# Substitutions in an antibody Fv against ferredoxin-thioredoxin reductase

The starting design was an antibody Fv set against the catalytic chain of ferredoxin-thioredoxin reductase. Every complex described here was modelled, and every binding outcome was predicted rather than measured.

Target: MKKQNLVSFPENLEAMRKFSETYAKRTGTFFCIDSSVTAVVIEGLARHKDQYGAPLCPCRHYEDKKAEISATYWNCPCVPMRERRECHCMLFLTPDNEFASDLQEIDKTTLTEQIS

Starting design: VH: QVQLVQSGAEVKKPGASVKVSCKASGYTFTVYFIHWVRQAPGQGLEWMGYINPKSGLAKYNEKFKGKATMTSDTSASTAYMELSSLRSDDTAVYYCARGYLLRGLKLDYWGQGTTVTVSS VL: DIVMTQSPSTLSASVGDRVTITCKASQSVDDFLAWYQQKPGKAPKLLISDGKYLQSGVPSRFSGSGSGTEFTLTISSLQPDDFATYFCQQYSSNVYTFGQGTKLEIK

Computed backbone of the complex, before any changes:
Amino acid sequence: MKKQNLVSFPENLEAMRKFSETYAKRTGTFFCIDSSVTAVVIEGLARHKDQYGAPLCPCRHYEDKKAEISATYWNCPCVPMRERRECHCMLFLTPDNEFASDLQEIDKTTLTEQIS
Amino acid sequence: QVQLVQSGAEVKKPGASVKVSCKASGYTFTVYFIHWVRQAPGQGLEWMGYINPKSGLAKYNEKFKGKATMTSDTSASTAYMELSSLRSDDTAVYYCARGYLLRGLKLDYWGQGTTVTVSS
Amino acid sequence: DIVMTQSPSTLSASVGDRVTITCKASQSVDDFLAWYQQKPGKAPKLLISDGKYLQSGVPSRFSGSGSGTEFTLTISSLQPDDFATYFCQQYSSNVYTFGQGTKLEIK
């Protein structure tokens, strides 16, 4: 896989990175020990925000993304995450989750390298 | 076309180890997780865990921690599962299957299965 | 772990019949549920994802419905190729679990 085909990063990549750090810190949750999972999820959120104006969860199939965005249930942080601390993308993990790291920050360079 | 091709059947004695391979083709190997699922004779399906080929990190069902070791070789587009300290109740068909995180991790393509028989 | 319970365990039916298989989860799995078909000596084949979405190449006589804790797989007009074992699977939790299977036999 060639690096240069990934030069077109989502415009909202940095915004979703900052959102994720802020939310993890506010909720006492941590990022995945597999940083490639964190990166793919943040990229997915950013692309949905670029294309549809909202950070619709990237880890689901949707029949109609615009309708789902209007319903808000799966807009990150989705209702399962806000109410039950359940993130099916493994972006926000409670400390007792075996895949939770001790990290609440996402390095910019690591992020761009992981989605390249 | 997407294809997962597994190594051939194995007959082992108790206490031995076996390593099953799963060679992927027809897609970008590092984009999908490789899951391992076992099926004991006449029984249902049991999820064992997955490996993320991009990171090399594996997640195990607690039941199989210490029994199974999942690895991958991205240059060969191949995932491996090694079972150690084999017992007769490890006799089963072992499947690899691929799943994509951003599609809910359902298993859309499966290998043909590898029969592992453990007998004294 | 989320326990997935299928009913019935065995179902006898004739070609042309409408059949329904149910799958119950011990807690809500939202719509994170898949259905698989398995023929003897073969790997499982994904039929339906996210409770209701038919996979490419799967005949339209197959349909899925349900959410939360109860799901159904329906075959509207049974064909000879449909005699197999069917499994549901949840992927809501971090530990995937399958139902015990429903064997669909020719009467």
């Amino acid at each position: 896989m060639k690096k240069q085909n990934l030069v077109s990063f989502p415009e909202n990549l940095e915004a979703m990175r900052k959102f994720s750090e802020t939310y993890a810190k506010r909720t006492g949750t941590f990022f995945c020990i597999d940083s490639s999972v964190t990166a793919v999820v943040i990229e997915g959120l950013a692309r949905h925000k670029d294309q549809y104006g909202a950070p619709l969860c990237p880890c689901r199939h949707y029949e109609d993304k615009k309708a789902e965005i209007s319903a808000t249930y799966w807009n990150c942080p989705c209702v399962p995450m806000r109410e039950r601390r359940e993130c099916h993308c493994m972006l926000f993990l409670t400390p007792d989750n075996e895949f939770a790291s001790d990290l609440q920050e996402i390095d910019k360079t690591t992020l761009t390298e992981q989605i390249s | 076309q997407v294809q997962l091709v597994q190594s051939g059947a194995e007959v082992k004695k108790p206490g031995a180890s076996v390593k099953v391979s799963c060679k992927a083709s027809g897609y970008t190997f590092t984009v999908y997780f490789i899951h391992w699922v076992r099926q004991a004779p006449g029984q249902g399906l049991e999820w064992m865990g997955y490996i993320n080929p991009k990171s090399g990190l594996a997640k195990y069902n607690e039941k199989f921690k210490g029994k199974a070791t999942m690895t991958s070789d991205t240059s060969a587009s191949t995932a491996y599962m090694e079972l150690s300290s084999l017992r007769s109740d490890d006799t089963a068909v072992y499947y690899c299957a691929r799943g994509y995180l951003l599609r809910g991790l359902k298993l859309d393509y499966w290998g043909q299965g590898t029969t592992v028989t453990v007998s004294s | 772990d989320i326990v997935m319970t299928q009913s019935p365990s065995t179902l006898s039916a004739s070609v042309g019949d409408r059949v329904t298989i149910t799958c119950k989860a011990s807690q809500s799995v939202d719509d994170f549920l898949a259905w698989y078909q398995q023929k003897p000596g073969k790997a499982p084949k994904l039929l339906i994802s996210d409770g209701k979405y038919l996979q490419s190449g799967v005949p339209s006589r197959f349909s899925g419905s349900g959410s939360g804790t109860e799901f159904t797989l329906t075959i509207s007009s049974l064909q000879p190729d449909d005699f197999a074992t069917y499994f549901c699977q949840q992927y809501s939790s971090n530990v995937y679990t399958f139902g015990q299977g429903t064997k669909l036999e020719i009467k």

Binder residues carry H: (heavy chain) or L: (light chain), while target residues have no prefix. Numbering runs sequentially along each chain, not by an antibody scheme.

CDR-H2 lay against Asp34, Ser36 and Phe99, and two CDR-H3 leucines covered a largely nonpolar patch of Val37, Val40, Pro58 and Cys59. In the light chain, L:Phe32 rested on Arg60, Trp74 and His88, while neighbouring aspartates formed salt bridges with Arg60 and Arg84. Each variant was made from, and compared with, the best design so far, called the parent.

## H:tyrosine 32 to aspartate, H:leucine 105 to arginine

Neither H:Tyr32 in CDR-H1 nor H:Leu105 in CDR-H3 touched the target consistently. According to the prediction, this variant bound better than the starting design, and it became the parent.

H:Arg105 hydrogen-bonded to the His88 backbone, and elsewhere H:Lys59 gained a salt bridge with Glu98. Since H:Asp32 found no partner, arginine's long, hydrogen-donating side chain was the likelier contributor, though neither substitution was tested alone.

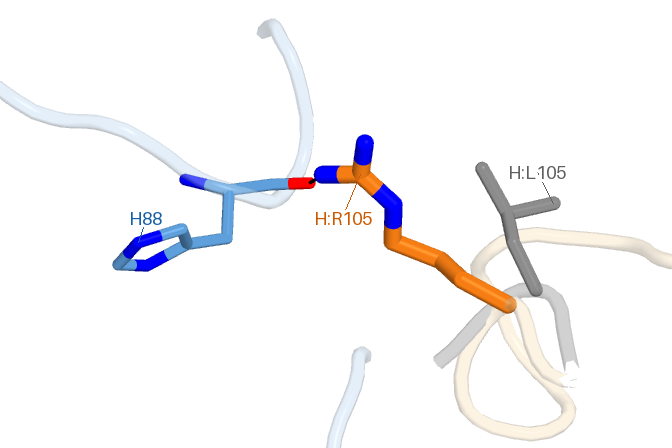
H:leucine 105 to arginine beside His88, with the old side chain gray, the new one orange and the target blue. Here and below, any dashes link polar atoms that lie close in one sampled model; the text follows the consensus of the predictions, so the two can differ.

## H:tyrosine 50 to asparagine, H:leucine 101 to glutamine

H:Tyr50 in CDR-H2 grazed Met90 and Phe99, while H:Leu101 in CDR-H3 sat against Val37, Cys59 and Cys89. The short version for this pair: likely far worse binding.

H:Asn50 lost contact, and H:Gln101 hydrogen-bonded to the Cys89 backbone. That bond was probably poor compensation for the nonpolar packing given up.

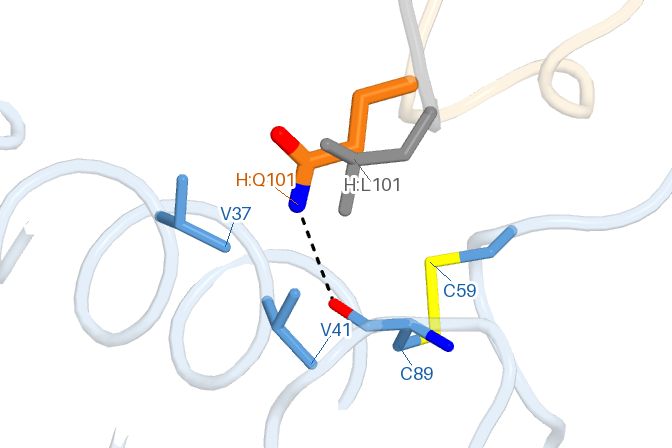
H:leucine 101 to glutamine among Val37, Val41, Cys59 and Cys89.

## H:leucine 102 to arginine, L:phenylalanine 32 to tyrosine

H:Leu102 in CDR-H3 covered Val40 and Pro58, and L:Phe32 in CDR-L1 met Arg60, Trp74 and His88. I'd call this variant a loser for predicted binding, by a wide margin.

L:Tyr32 kept the ring's contacts, whereas H:Arg102 traded its packing for a salt bridge with Glu43. Uncovering the nonpolar patch may have been costly, though tyrosine could have shared the blame.

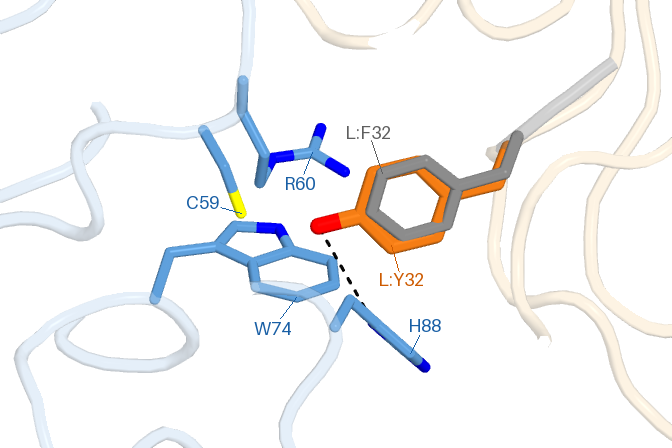
L:phenylalanine 32 to tyrosine beside Arg60, Trp74 and His88.

## H:serine 55 to arginine, H:leucine 101 to tryptophan

H:Ser55 in CDR-H2 hydrogen-bonded to Asp34, and H:Leu101 lay on Val37, Cys59 and Cys89. Versus the parent, this variant was predicted to bind far worse.

No reliable pose emerged, so new contacts could not be read. Both replacements were much bulkier, making crowding a plausible cause.

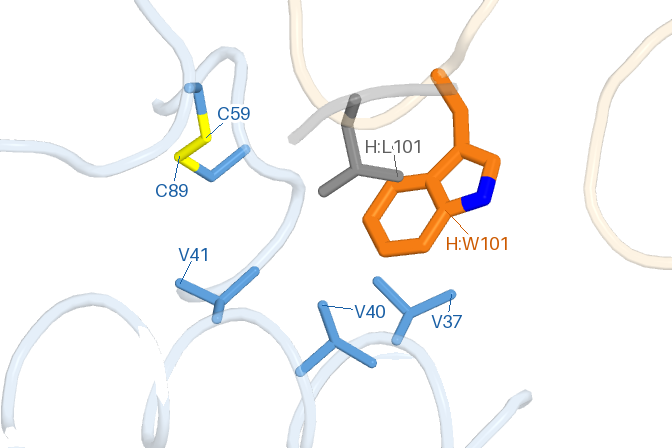
H:leucine 101 to tryptophan near Val37, Val40, Cys59 and Cys89.

## H:leucine 57 to lysine, L:phenylalanine 32 to glutamate, L:tyrosine 53 to valine

H:Leu57 in CDR-H2 leaned on Asp34, L:Phe32 on Arg60, Trp74 and His88, and L:Tyr53 in CDR-L2 on His61. The prediction had this variant binding far worse than the parent.

H:Lys57 only brushed Ile33 and Asp34, L:Glu32 retained just His88, and L:Val53 still met His61. L:Lys52 gained a salt bridge with Glu63, but L:Asp30 lost its own with Arg84. Replacing nonpolar packing groups with charges probably hurt.

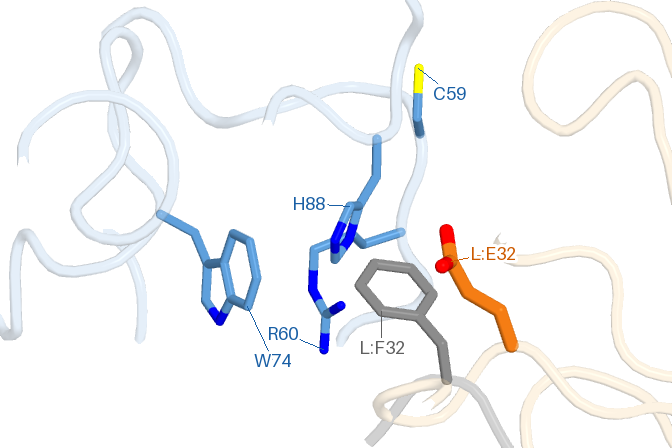
L:phenylalanine 32 to glutamate beside Arg60, Trp74 and His88.

## L:phenylalanine 32 to tyrosine, L:asparagine 94 to glutamate

L:Phe32 occupied its site by Arg60, Trp74 and His88, while L:Asn94 in CDR-L3 skimmed Met90, Asn97 and Phe99. In short: likely worse binding.

L:Tyr32 kept the packing and added hydrogen bonds to Arg60 and His88, and L:Glu94 bonded to Asn97, but H:Leu101 came off Val37. Perhaps the new bonds did not repay the cost of stripping water from polar groups.

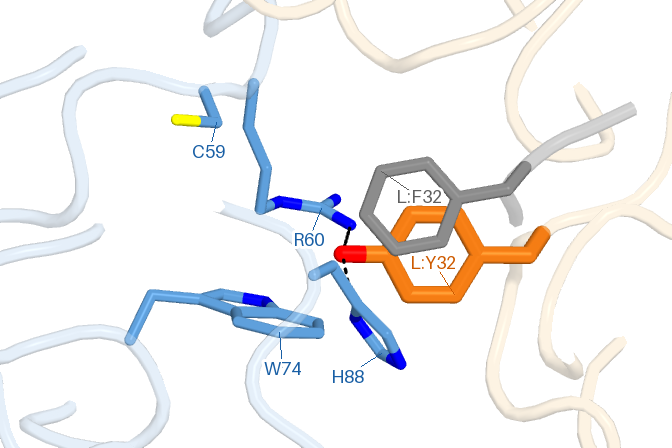
L:phenylalanine 32 to tyrosine with Cys59, Arg60, Trp74 and His88.

## H:phenylalanine 33 to serine, H:leucine 102 to phenylalanine

H:Phe33 in CDR-H1 lightly touched Val37, and H:Leu102 rested on Val40 and Pro58. I'd call this pair a heavy loser for modelled binding.

The variant could not be placed with confidence, so contacts offered no explanation. Removing one ring may have undermined the loops, or adding another may have overfilled leucine's space.

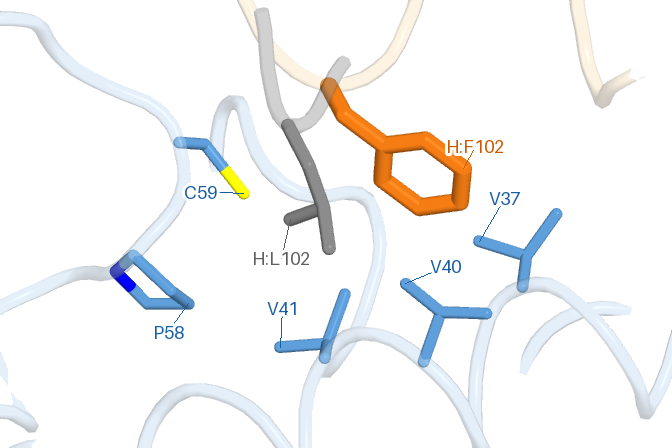
H:leucine 102 to phenylalanine near Val37, Val40, Pro58 and Cys59.

## H:lysine 54 to glycine, H:glycine 104 to alanine

H:Lys54 in CDR-H2 lay against Ser36 and hydrogen-bonded to the Gln114 backbone, while H:Gly104 in CDR-H3 grazed Cys59. Against the parent, computed binding was far worse.

H:Gly54 lost lysine's contacts, H:Ala104 only brushed Cys59, Arg60 and His61, and L:Ser92 lost a hydrogen bond to His88. Because glycine permits unusual backbone angles, either substitution might also have disturbed its loop.

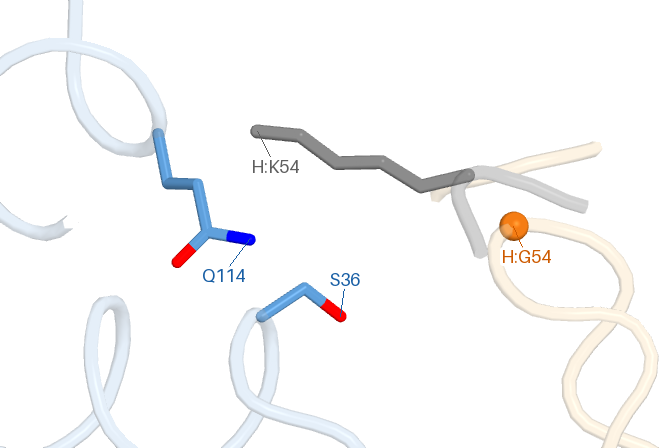
H:lysine 54 to glycine beside Ser36 and Gln114.

## H:tyrosine 50 to valine, H:tyrosine 100 to tryptophan

Both tyrosines made glancing contacts, H:Tyr50 with Met90 and Phe99, and H:Tyr100 in CDR-H3 with Val40. According to the prediction, the variant bound worse than the parent.

H:Trp100 settled onto Val40, but H:Val50 made no lasting contact and H:Leu101 left Val37. Those losses apparently outweighed the larger ring's packing.

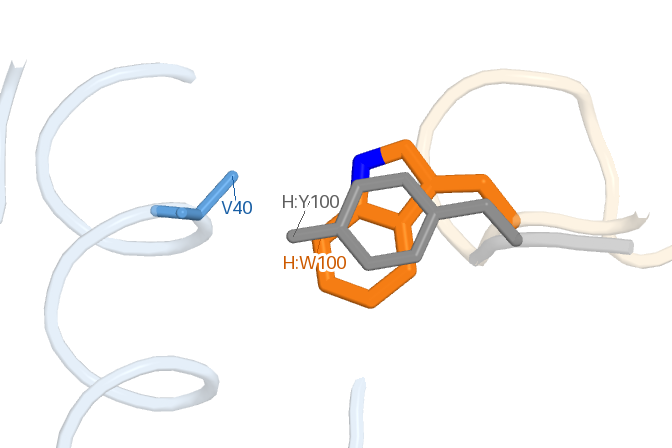
H:tyrosine 100 to tryptophan beside Val40.

## H:asparagine 52 to aspartate, H:leucine 101 to asparagine, L:phenylalanine 32 to tyrosine

H:Asn52 in CDR-H2 hydrogen-bonded to Asp34 and Ser36. H:Leu101 met Val37, Cys59 and Cys89, and L:Phe32 met Arg60, Trp74 and His88. The short version for this trio: likely far worse binding.

Without a dependable pose, the reasons remained conjecture. An aspartate could have repelled Asp34, and asparagine probably suited the nonpolar patch poorly.

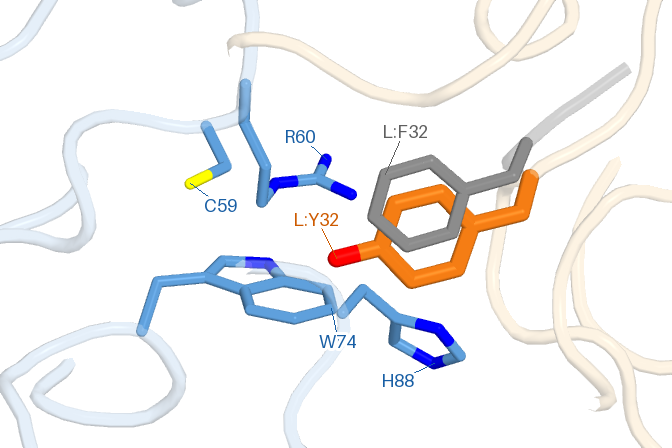
L:phenylalanine 32 to tyrosine near Arg60, Trp74 and His88.

## H:asparagine 52 to glutamine, L:asparagine 94 to tyrosine

H:Asn52 bonded to Asp34 and Ser36, while L:Asn94 scarcely reached Met90, Asn97 and Phe99. I'd call this variant a loser for predicted binding.

H:Gln52 kept the Asp34 bond and reached Phe99 but lost Ser36, and L:Tyr94 bonded to the Cys87 backbone. Despite new packing nearby, H:Ser55 and H:Leu57 both let go of Asp34, suggesting that CDR-H2 had shifted unfavorably.

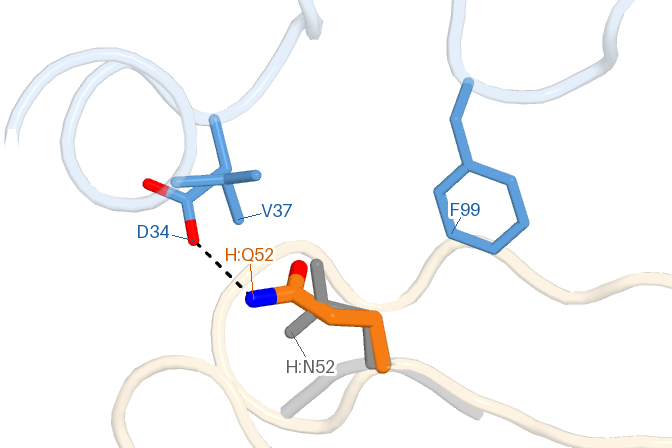
H:asparagine 52 to glutamine near Asp34, Val37 and Phe99, with the old binder laid onto the new pose.

## H:serine 55 to aspartate, L:aspartate 50 to proline

H:Ser55 hydrogen-bonded to Asp34, and L:Asp50 in CDR-L2 brushed His61. Versus the parent, this pair was expected to bind far worse.

The pose was too uncertain to interpret. Plausibly, aspartate brought a like charge to Asp34 in place of a donor, or proline distorted CDR-L2.

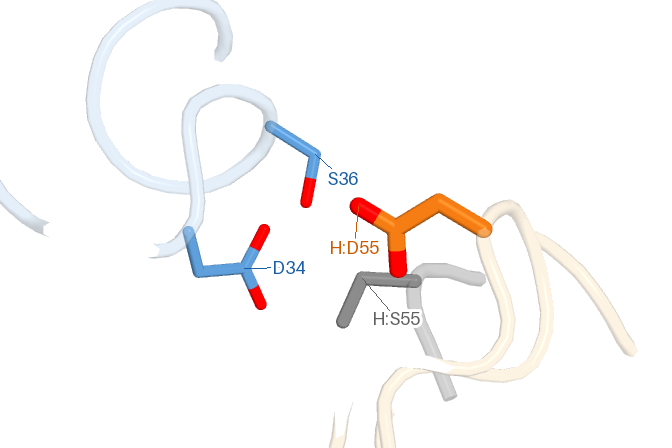
H:serine 55 to aspartate beside Asp34 and Ser36.

## H:asparagine 52 to arginine, H:arginine 103 to glycine, L:tyrosine 91 to glutamine

H:Asn52 engaged Asp34 and Ser36, whereas H:Arg103 in CDR-H3 and L:Tyr91 in CDR-L3 had no stable target partners. The prediction had this variant binding better, and it became the new parent.

H:Arg52 formed a salt bridge with Asp34, kept the Ser36 bond and lay against Val37. H:Gly103 made a backbone-to-backbone hydrogen bond with Pro58, while L:Gln91 stayed unengaged. H:Phe33 and H:Tyr50 settled onto Met90 and Phe99 respectively, although H:Lys54 lost its bond to Gln114 and H:Lys65 its bridge to Glu98. Charge pairing and a closer-fitting CDR-H3 may both have helped, but neither was isolated.

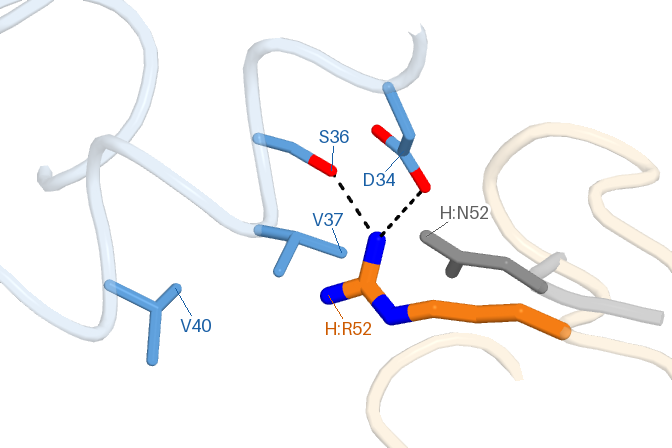
H:asparagine 52 to arginine among Asp34, Ser36, Val37 and Val40.

## H:lysine 54 to tyrosine, H:lysine 59 to tyrosine

In CDR-H2, H:Lys54 touched Ser36, while H:Lys59 lay along Glu98 and Phe99, forming a salt bridge with the glutamate. In short: likely far worse binding.

H:Tyr54 met Ser36 and Gln114, and H:Tyr59 preserved the packing without the salt bridge. H:Phe33 also left Met90. Losing positive charge near an acidic surface was a plausible cause.

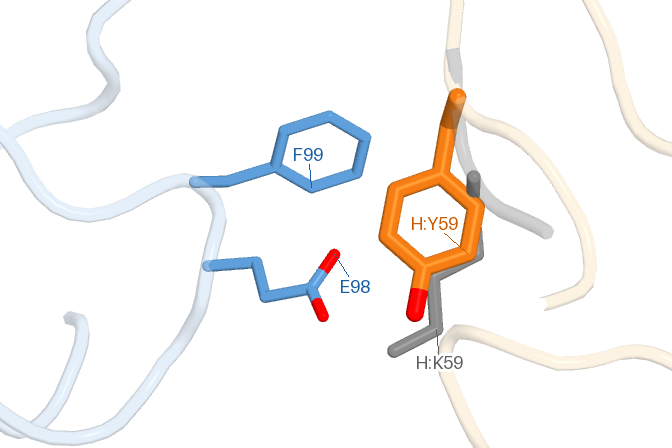
H:lysine 59 to tyrosine beside Glu98 and Phe99.

## H:arginine 105 to threonine, L:aspartate 31 to methionine, L:serine 92 to tyrosine

H:Arg105 lay against His88 and bonded to its backbone. L:Asp31 in CDR-L1 paired with Arg60, and the L:Ser92 backbone in CDR-L3 bonded to His88. I'd call this trio a loser for computed binding.

H:Thr105 lost contact, and L:Met31 exchanged the salt bridge for packing against Trp74. L:Tyr92 kept the backbone bond, added packing and hydrogen-bonded to Glu86. These gains apparently could not replace the two charged side chains.

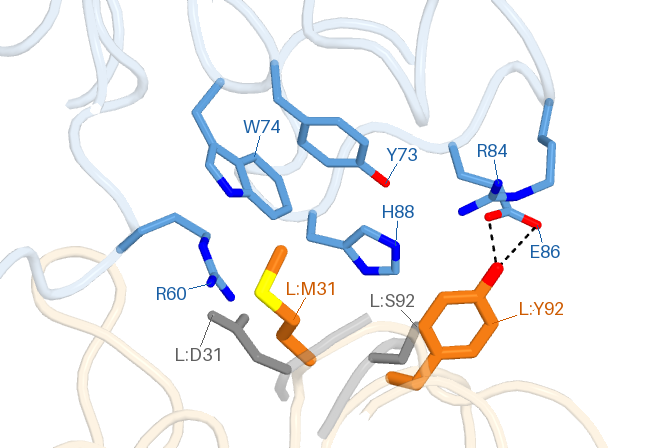
L:serine 92 to tyrosine and L:aspartate 31 to methionine near Arg60, Trp74, Glu86 and His88.

## H:arginine 52 to aspartate, L:phenylalanine 32 to tyrosine

H:Arg52 engaged Asp34, Ser36 and Val37, and L:Phe32 rested on Arg60, Trp74 and His88. Versus the parent, predicted binding was far worse.

H:Asp52 put a negative charge beside Asp34, from which H:Ser55 and H:Leu57 withdrew. L:Tyr32 hydrogen-bonded to His88 but lost Arg60. Charge repulsion probably contributed, although both variants with H:Asp52 also carried L:Tyr32.

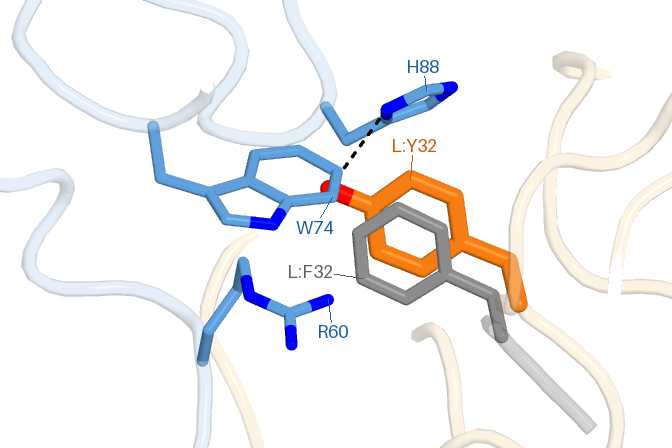
L:phenylalanine 32 to tyrosine with Arg60, Trp74 and His88.

## The final design and what the target wants

The best design carried H:Asp32, H:Arg52, H:Gly103, H:Arg105 and L:Gln91. It had a confidently modelled interface and was predicted to bind far better than the start.

Final design: VH: QVQLVQSGAEVKKPGASVKVSCKASGYTFTVDFIHWVRQAPGQGLEWMGYIRPKSGLAKYNEKFKGKATMTSDTSASTAYMELSSLRSDDTAVYYCARGYLLGGRKLDYWGQGTTVTVSS VL: DIVMTQSPSTLSASVGDRVTITCKASQSVDDFLAWYQQKPGKAPKLLISDGKYLQSGVPSRFSGSGSGTEFTLTISSLQPDDFATYFCQQQSSNVYTFGQGTKLEIK

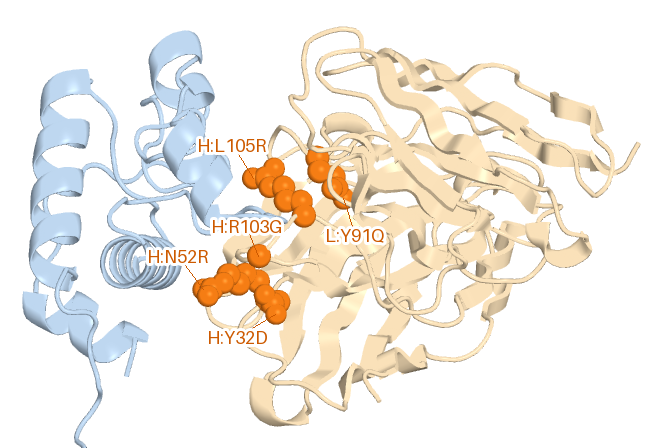
The final complex, with the target pale blue, the binder pale orange and side chains that differ from the start as orange spheres.

The predictions favored complementary charges around a nonpolar centre. H:Arg52 and the small donor H:Ser55 faced Asp34, H:Lys59 faced Glu98, and L:Asp30 and L:Asp31 faced Arg84 and Arg60. For packing, they favored medium-sized aliphatic side chains, H:Leu101 and H:Leu102, over Val37, Val40 and Pro58, and the plain ring of L:Phe32 against Arg60, Trp74 and His88, with H:Phe33 and H:Tyr50 covering Met90 and Phe99. H:Gly103 and H:Arg105 added hydrogen bonds to the target's backbone.

They disfavored variants that put acids beside Asp34, made either CDR-H3 leucine polar or bulkier, replaced L:Phe32, or gave up the salt bridges of H:Lys59 or L:Asp31. Because substitutions always came in groups, these preferences remained inferences, but a new hydrogen bond seldom rescued a variant that had surrendered established packing or charge pairing.